User: What chemical problem does this site on an SCP domain-containing protein from Bdelloidea pose for a minibinder?

Target: MYNKVLNDLLYSHNFYRAHHSAPSLVISQRLNFIAQKYAEHLAATSKFEHSGNTFGNEPLGENLFMQWISEGRVPVSGREAAKNWYGEIELYDFKHPRYSEDTGHFTQMIWQSSQKMGVGVALSANGREVYIVTNYYPVGNIINPGYFERNVLPVKL

Starting binder: DEVKRFTVKLPGGATIDMEIRRRGDRIHVVVDASEDVNLREIFEAVAEVISENFDPEDVFELEFELRPSGKRLRWRFSAGNLTFVAEKSLR

Computed backbone of the complex, before any changes:
Amino acid sequence: MYNKVLNDLLYSHNFYRAHHSAPSLVISQRLNFIAQKYAEHLAATSKFEHSGNTFGNEPLGENLFMQWISEGRVPVSGREAAKNWYGEIELYDFKHPRYSEDTGHFTQMIWQSSQKMGVGVALSANGREVYIVTNYYPVGNIINPGYFERNVLPVKL
Amino acid sequence: DEVKRFTVKLPGGATIDMEIRRRGDRIHVVVDASEDVNLREIFEAVAEVISENFDPEDVFELEFELRPSGKRLRWRFSAGNLTFVAEKSLR
């Protein structure tokens, strides 16, 4: 379960990143550990909020995905999480690059200067909730002038 | 269009407000909740209200608005086996 989610998320990120002229991400085992601990925390508490976790003294990027199902066992899909995050491209105006809550997953996914990725996956005790945490280093979505222009490039061609 | 409103008290003591409106062949549900409310409790309450008041064949669009941040979460589902998805980006 975990290895499939991790591999699908890495592949999906790098597939999308190639279309946006961004270098491929590589997995960091230290980021995997950080993300996994936080995914387990989310699954235990059902408090859906950002971690505030850091990589040493450095900030991290963070995309969160959860799914809840009323009966049975929740499906677990890294590809679905990536598809939902990337789909925000439909809302992003490349003529006016900026941060928006409606597009922040997309912009972090393709953030050109981010180099490393880590993945955590956890289910609730009854198997009806799944939490997927993705952390990025260096952090994306920096709102200071110039950063979105340089880091969120349109699709090639 | 008929609008139905519900105020539901959750097991943890918090309350949520729901506005449910039929728009053609879709049912639009807006849930207004405090940001400190447990999402599991919210999802269970929403599912109960839907199962008690609507046909399982209806198509639902669900939007959360969290107070005080004003954050919005949106997704779409069909009846039968309800599925909720939430996502957050940093910054």
């Amino acid at each position: 379960m975990y290895n499939k989610v991790l591999n699908d998320l890495l592949y999906s990120h790098n597939f999308y990143r190639a279309h946006h002229s961004a270098p491929s991400l590589v997995i960091s085992q230290r980021l995997n550990f950080i993300a996994q601990k936080y995914a387990e925390h989310l699954a235990a508490t059902s408090k859906f909020e950002h971690s505030g976790n850091t990589f040493g003294n450095e900030p991290l990027g963070e995309n969160l995905f959860m799914q809840w199902i009323s009966e049975g066992r929740v499906p677990v899909s890294g590809r679905e999480a990536a598809k939902n995050w990337y789909g925000e491209i439909e809302l992003y105006d490349f003529k006016h690059p900026r941060y928006s809550e409606d597009t922040g997953h997309f912009t972090q996914m393709i953030w050109q200067s981010s180099q490393k990725m880590g993945v955590g996956v956890a289910l609730s005790a009854n198997g009806r909730e799944v939490y997927i945490v993705t952390n990025y280093y260096p952090v994306g979505n920096i709102i200071n002038p110039g950063y979105f222009e340089r880091n969120v490039l349109p699709v090639k061609l | 269009d008929e609008v139905k409103r519900f105020t539901v008290k959750l097991p943890g003591g918090a309350t949520i407000d729901m506005e449910i409106r039929r728009r053609g062949d879709r049912i639009h549900v807006v849930v207004d909740a405090s940001e400190d409310v447990n999402l599991r409790e919210i999802f269970e309450a929403v599912a109960e209200v839907i199962s008690e008041n609507f046909d399982p064949e209806d198509v639902f669009e669900l939007e959360f608005e969290l107070r005080p941040s004003g954050k919005r979460l949106r997704w779409r589902f069909s009846a039968g086996n309800l599925t909720f998805v939430a996502e957050k980006s940093l910054r």

Expert: The binder must satisfy the backbone hydrogen bonds of an exposed target strand while covering a surface that mixes greasy side chains (Phe48, Met66, Trp68) with polar and charged ones. The starting design lays its last strand along that edge and a helix beside it. All structures and binding effects here are computed, with none measured. Mutations are in the binder, and the contact partners named belong to the target.

User: The starting design is the current lead. Its Phe84 pairs with and rests on Trp68, while Lys88 pairs with Leu64 and touches Phe48, His50 and His105. What does F84I+K88L do?

Expert: Predicted binding hardly moves. Ile84 still touches Trp68 but pairs with Ser70, and Leu88 pairs with Met66 and lies against Phe48. The strand appears to slide by two residues into a comparable arrangement.

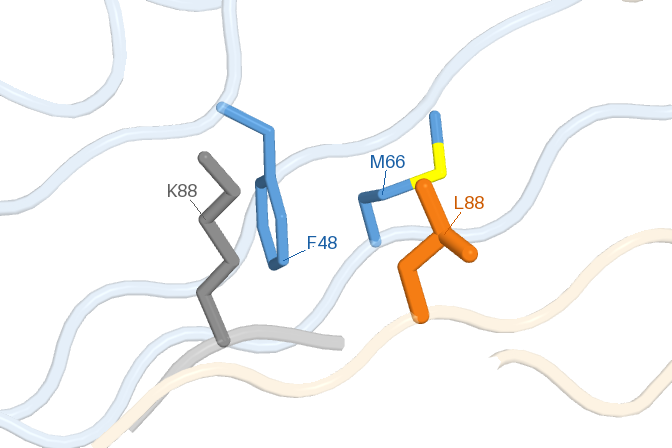
K88L with target Phe48 and Met66, the old binder overlaid on the new pose; old side chains are gray, new ones orange and target residues blue. Here and below, any dashes link polar atoms that lie close in one sampled model; the text follows the consensus of the predictions, so the two can differ.

User: What about D36S+K88M? Besides changing Lys88, it replaces Asp36, whose backbone bonds to Lys47.

Expert: The variant ranks level with the lead. Ser36 keeps the backbone bond. Met88 preserves the Leu64 pairing and lies along Phe48, Glu49 and His50, suggesting that a long uncharged chain can stand in for lysine.

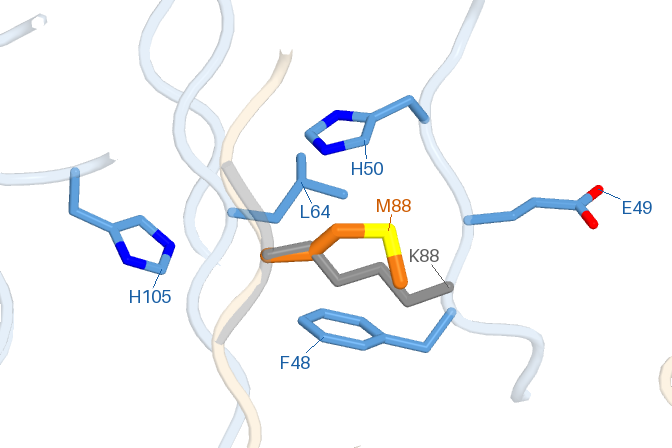
K88M with target Phe48, Glu49, His50, Leu64 and His105.

User: Asn81 touches Ile69 and hydrogen-bonds to Ser70 and the Glu71 backbone. How does N81K fare?

Expert: Computed binding is essentially unchanged. Lys81 gives up those contacts and leans on Glu71 without a salt bridge, so the asparagine's bonds may be worth little.

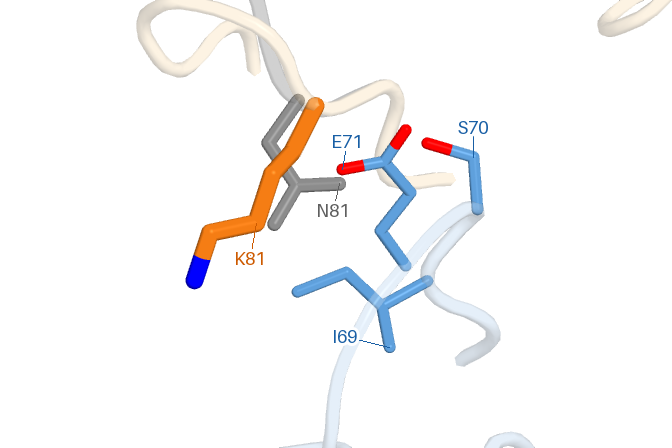
N81K with target Ile69, Ser70 and Glu71.

User: Glu87 lies against Phe65, Trp85 and His105, bonds to Asn84, and sits near the target's like-charged Glu88. And E87Y?

Expert: There is no appreciable predicted change. Tyr87 rests on Asn84, Trp85 and His105. Relief from repulsion may offset the missing hydrogen bond and Phe65 contact.

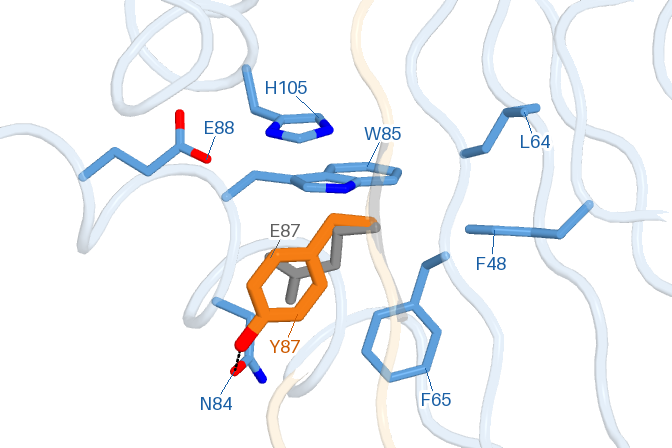
E87Y with target Phe65, Asn84, Trp85, Glu88 and His105.

User: And E87I, at the same glutamate?

Expert: It ranks about the same as the lead. Ile87 touches Phe65, Asn84, Trp85 and His105, so this patch seems to accept neutral side chains of quite different shapes.

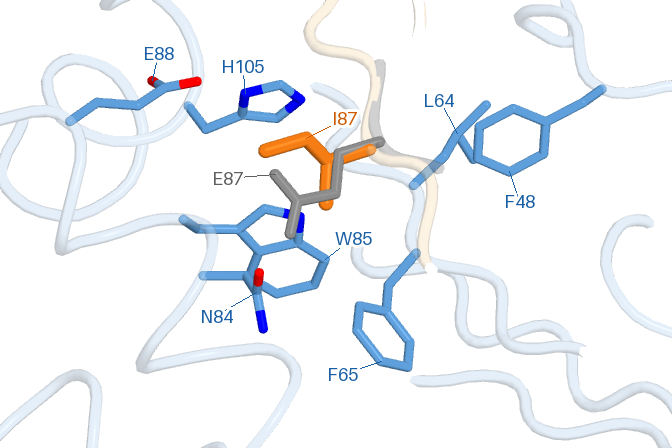
E87I with target Phe65, Asn84, Trp85, Glu88 and His105.

User: D36N+L90S changes Asp36, by Lys47, and Leu90, which sits against His50 and Glu62 and bonds to both and to Asn141 through its backbone. What happens?

Expert: Predicted binding holds steady. Asn36 only grazes Lys47, while Ser90 retains the backbone bonds and adds a hydrogen bond to the Glu62 backbone. Leucine's bulk looks dispensable in this combination.

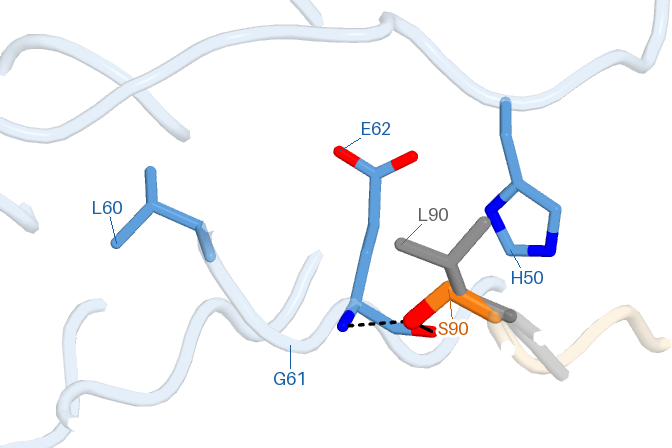
L90S with target His50, Leu60, Gly61 and Glu62.

User: Lys71 has no lasting target contact, and Thr83 touches Gln67. What comes of K71L+T83I?

Expert: A predicted gain, and this variant becomes the current lead. Leu71 reaches Phe48, and Ile83 extends across Gln67, Ile69 and Pro75. The binder's Arg76 also picks up a salt bridge to Glu80 and a hydrogen bond to Gln67. Burying more nonpolar surface probably helps, but neither mutation can be credited alone.

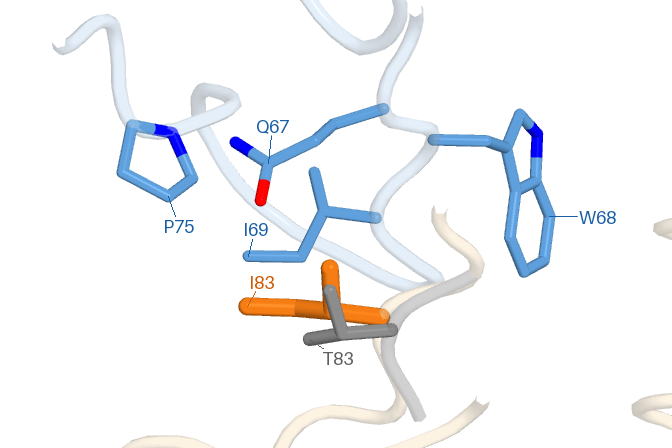
T83I with target Gln67, Trp68, Ile69 and Pro75.

User: Val85 rests on Phe65 and Gln67. What does V85T do to this lead?

Expert: Computed binding goes up, and the mutation is carried forward. Thr85 stays against Phe65 and hydrogen-bonds to Gln67. Threonine keeps valine's branched shape while offering a hydroxyl, which plausibly suits a spot between a ring and an amide.

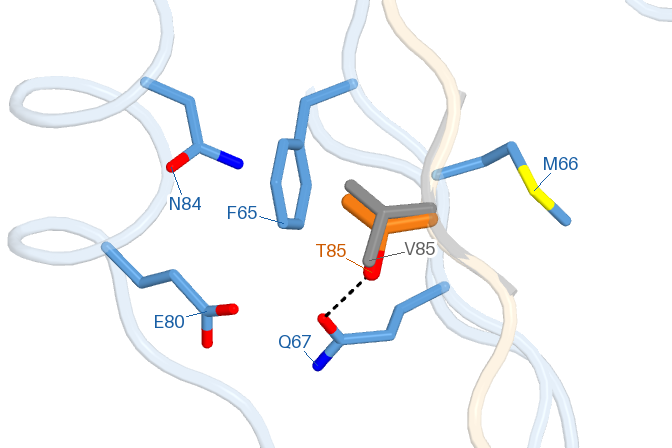
V85T with target Phe65, Met66 and Gln67.

User: Glu87 still contacts Phe65, Asn84, Trp85 and His105. How does E87K compare?

Expert: It ranks worse and is left behind. Lys87 forms a salt bridge with Glu88, bonds to Asn84 and touches Trp85 and His105. It leaves Phe65, but so does tyrosine without penalty in the starting design, so the contacts do not explain the drop. Partly burying a positive charge may cost more than the bridge returns.

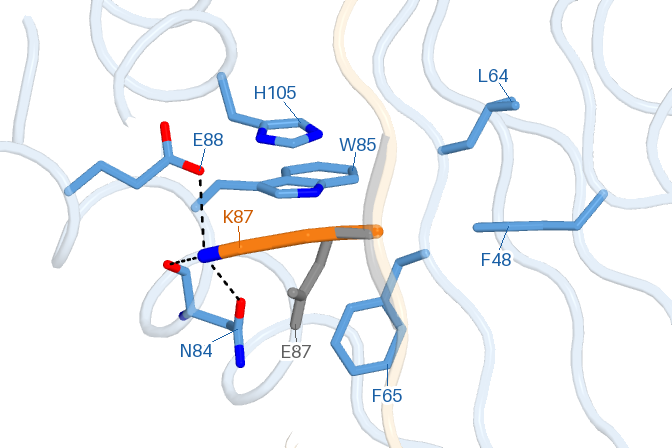
E87K with target Phe65, Asn84, Trp85, Glu88 and His105.

User: In the current lead, Asn38 only brushes Thr45, Ser46 and Lys47. What about N38M?

Expert: The mutation is predicted to boost binding and joins the lead. Met38 settles against Ser46, as does the binder's neighboring Leu39. A flexible nonpolar chain probably covers this target loop better than an amide with no firm partner.

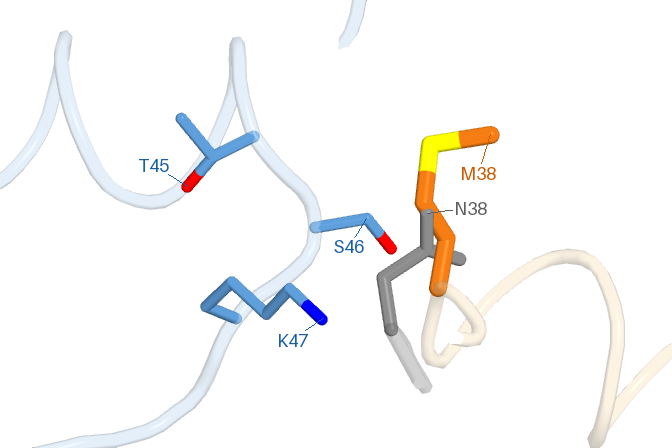
N38M with target Thr45, Ser46 and Lys47.

User: Glu44, on the binder's helix, forms a salt bridge with Arg128. What is the effect of E44V?

Expert: The ranking stays much the same, so the lead stands. Val44 loses the bridge and makes only glancing contact with Trp68. Water may compete well enough for that ion pair that it adds little.

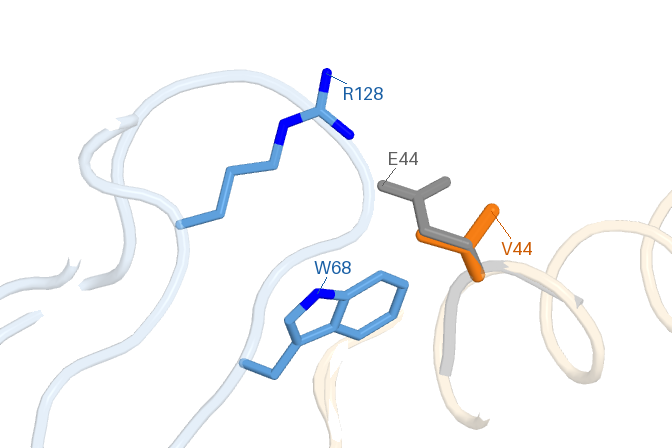
E44V with target Trp68 and Arg128.

User: Phe43 lies on Met66 and Trp68, while Leu90 touches His50, pairs with Glu62 and bonds to Asn141. How about F43Q+L90N?

Expert: The result is a large predicted loss, and the binder cannot be placed reliably, so its new contacts are unknown. Putting an amide on the greasy Met66 and Trp68 surface is the likelier cause, since position 90 tolerates serine in an earlier variant. Neither mutation is tested alone, though.

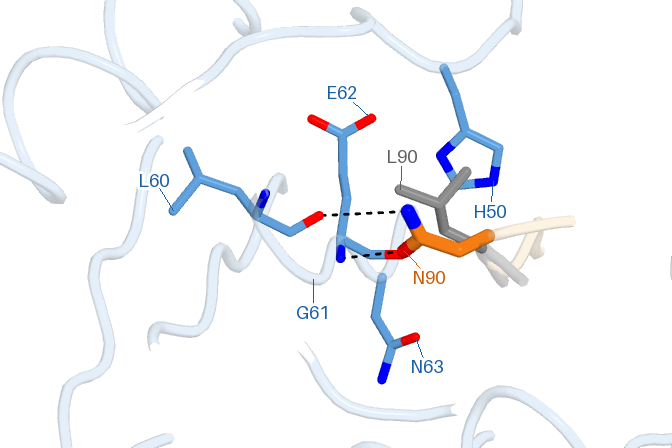
L90N with target His50, Leu60, Gly61, Glu62 and Asn63.

User: Gly80 sits in a binder loop with no persistent target contact, and Ile83 covers Gln67, Ile69 and Pro75. What does G80K+I83L give?

Expert: Computed binding goes down sharply. Lys80 scarcely reaches Ser70 and Glu71, and Leu83 keeps the same partners. Elsewhere, the binder's Glu44 and Arg76 lose their salt bridges and its Asn81 leaves Ile69. That suggests a disturbed fit, without showing which mutation is responsible.

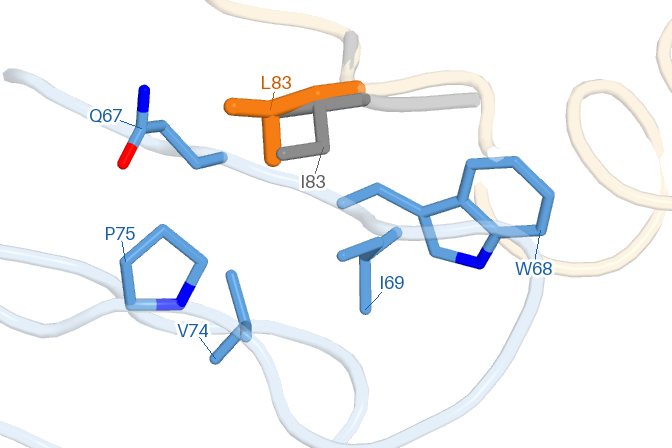
I83L with target Gln67, Trp68, Ile69, Val74 and Pro75.

User: What about G80K alone, at that non-contacting glycine?

Expert: It ranks far worse, so this mutation suffices for a large predicted loss. Lys80 finds no stable partner, and the contacts offer no explanation. Glycine may allow a backbone turn leading into the pairing strand that lysine adopts poorly.

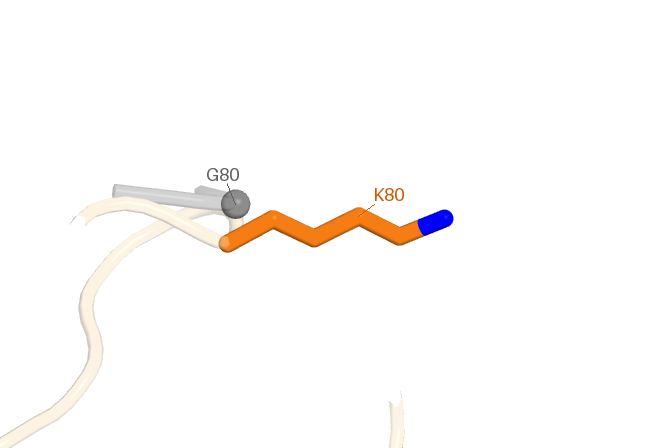
G80K, with no target residue near enough to be drawn.

User: And I83L alone, against Gln67, Ile69 and Pro75?

Expert: It is predicted to diminish binding, though less severely than G80K. Leu83 touches the same residues, while the binder's Asn81 loses its bond to the Glu71 backbone. Isoleucine branches next to the backbone, which favors a strand and may fit this patch more closely.

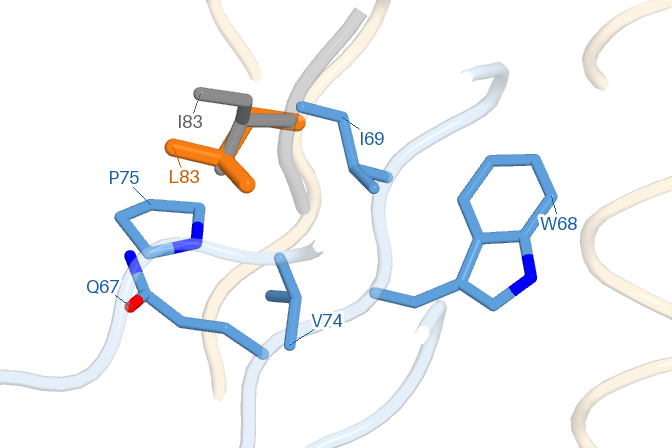
I83L with target Gln67, Trp68, Ile69, Val74 and Pro75.

User: Which design is best overall?

Expert: The one carrying N38M+K71L+T83I+V85T, which ranks far better than the start and has a confidently predicted interface.

Final binder: DEVKRFTVKLPGGATIDMEIRRRGDRIHVVVDASEDVMLREIFEAVAEVISENFDPEDVFELEFELRPSGLRLRWRFSAGNLIFTAEKSLR

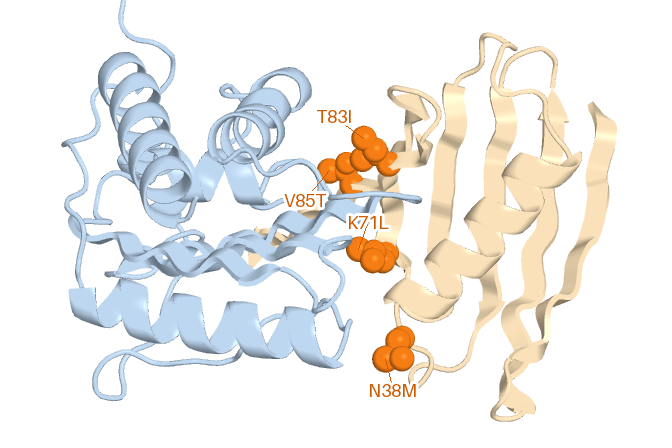
The final complex, with the target pale blue, the binder pale orange and side chains that differ from the start as orange spheres.

User: So what does this target want from a binder?

Expert: The predictions favor a strand whose residues 82, 84, 86, 88 and 90 pair with the target's Ser70, Trp68, Met66, Leu64 and Glu62. Along it, they prefer isoleucine at 83 against Ile69 and Pro75, and threonine at 85, whose hydroxyl meets Gln67. Beside it, they favor nonpolar cover: Met38 on Ser46, Leu71 on Phe48 (tested only together with Ile83), and probably Phe43 on Met66 and Trp68. The binder's Leu39 and Arg40 also hold the target's Ser46 loop, though neither is varied.

Binder positions 36, 44, 81 and 88 tolerate the substitutions tried, and 87 accepts glutamate, tyrosine or isoleucine. The predictions favor keeping Gly80 and avoiding lysine at 80 or 87, leucine at 83, and the polar pair Gln43 and Asn90.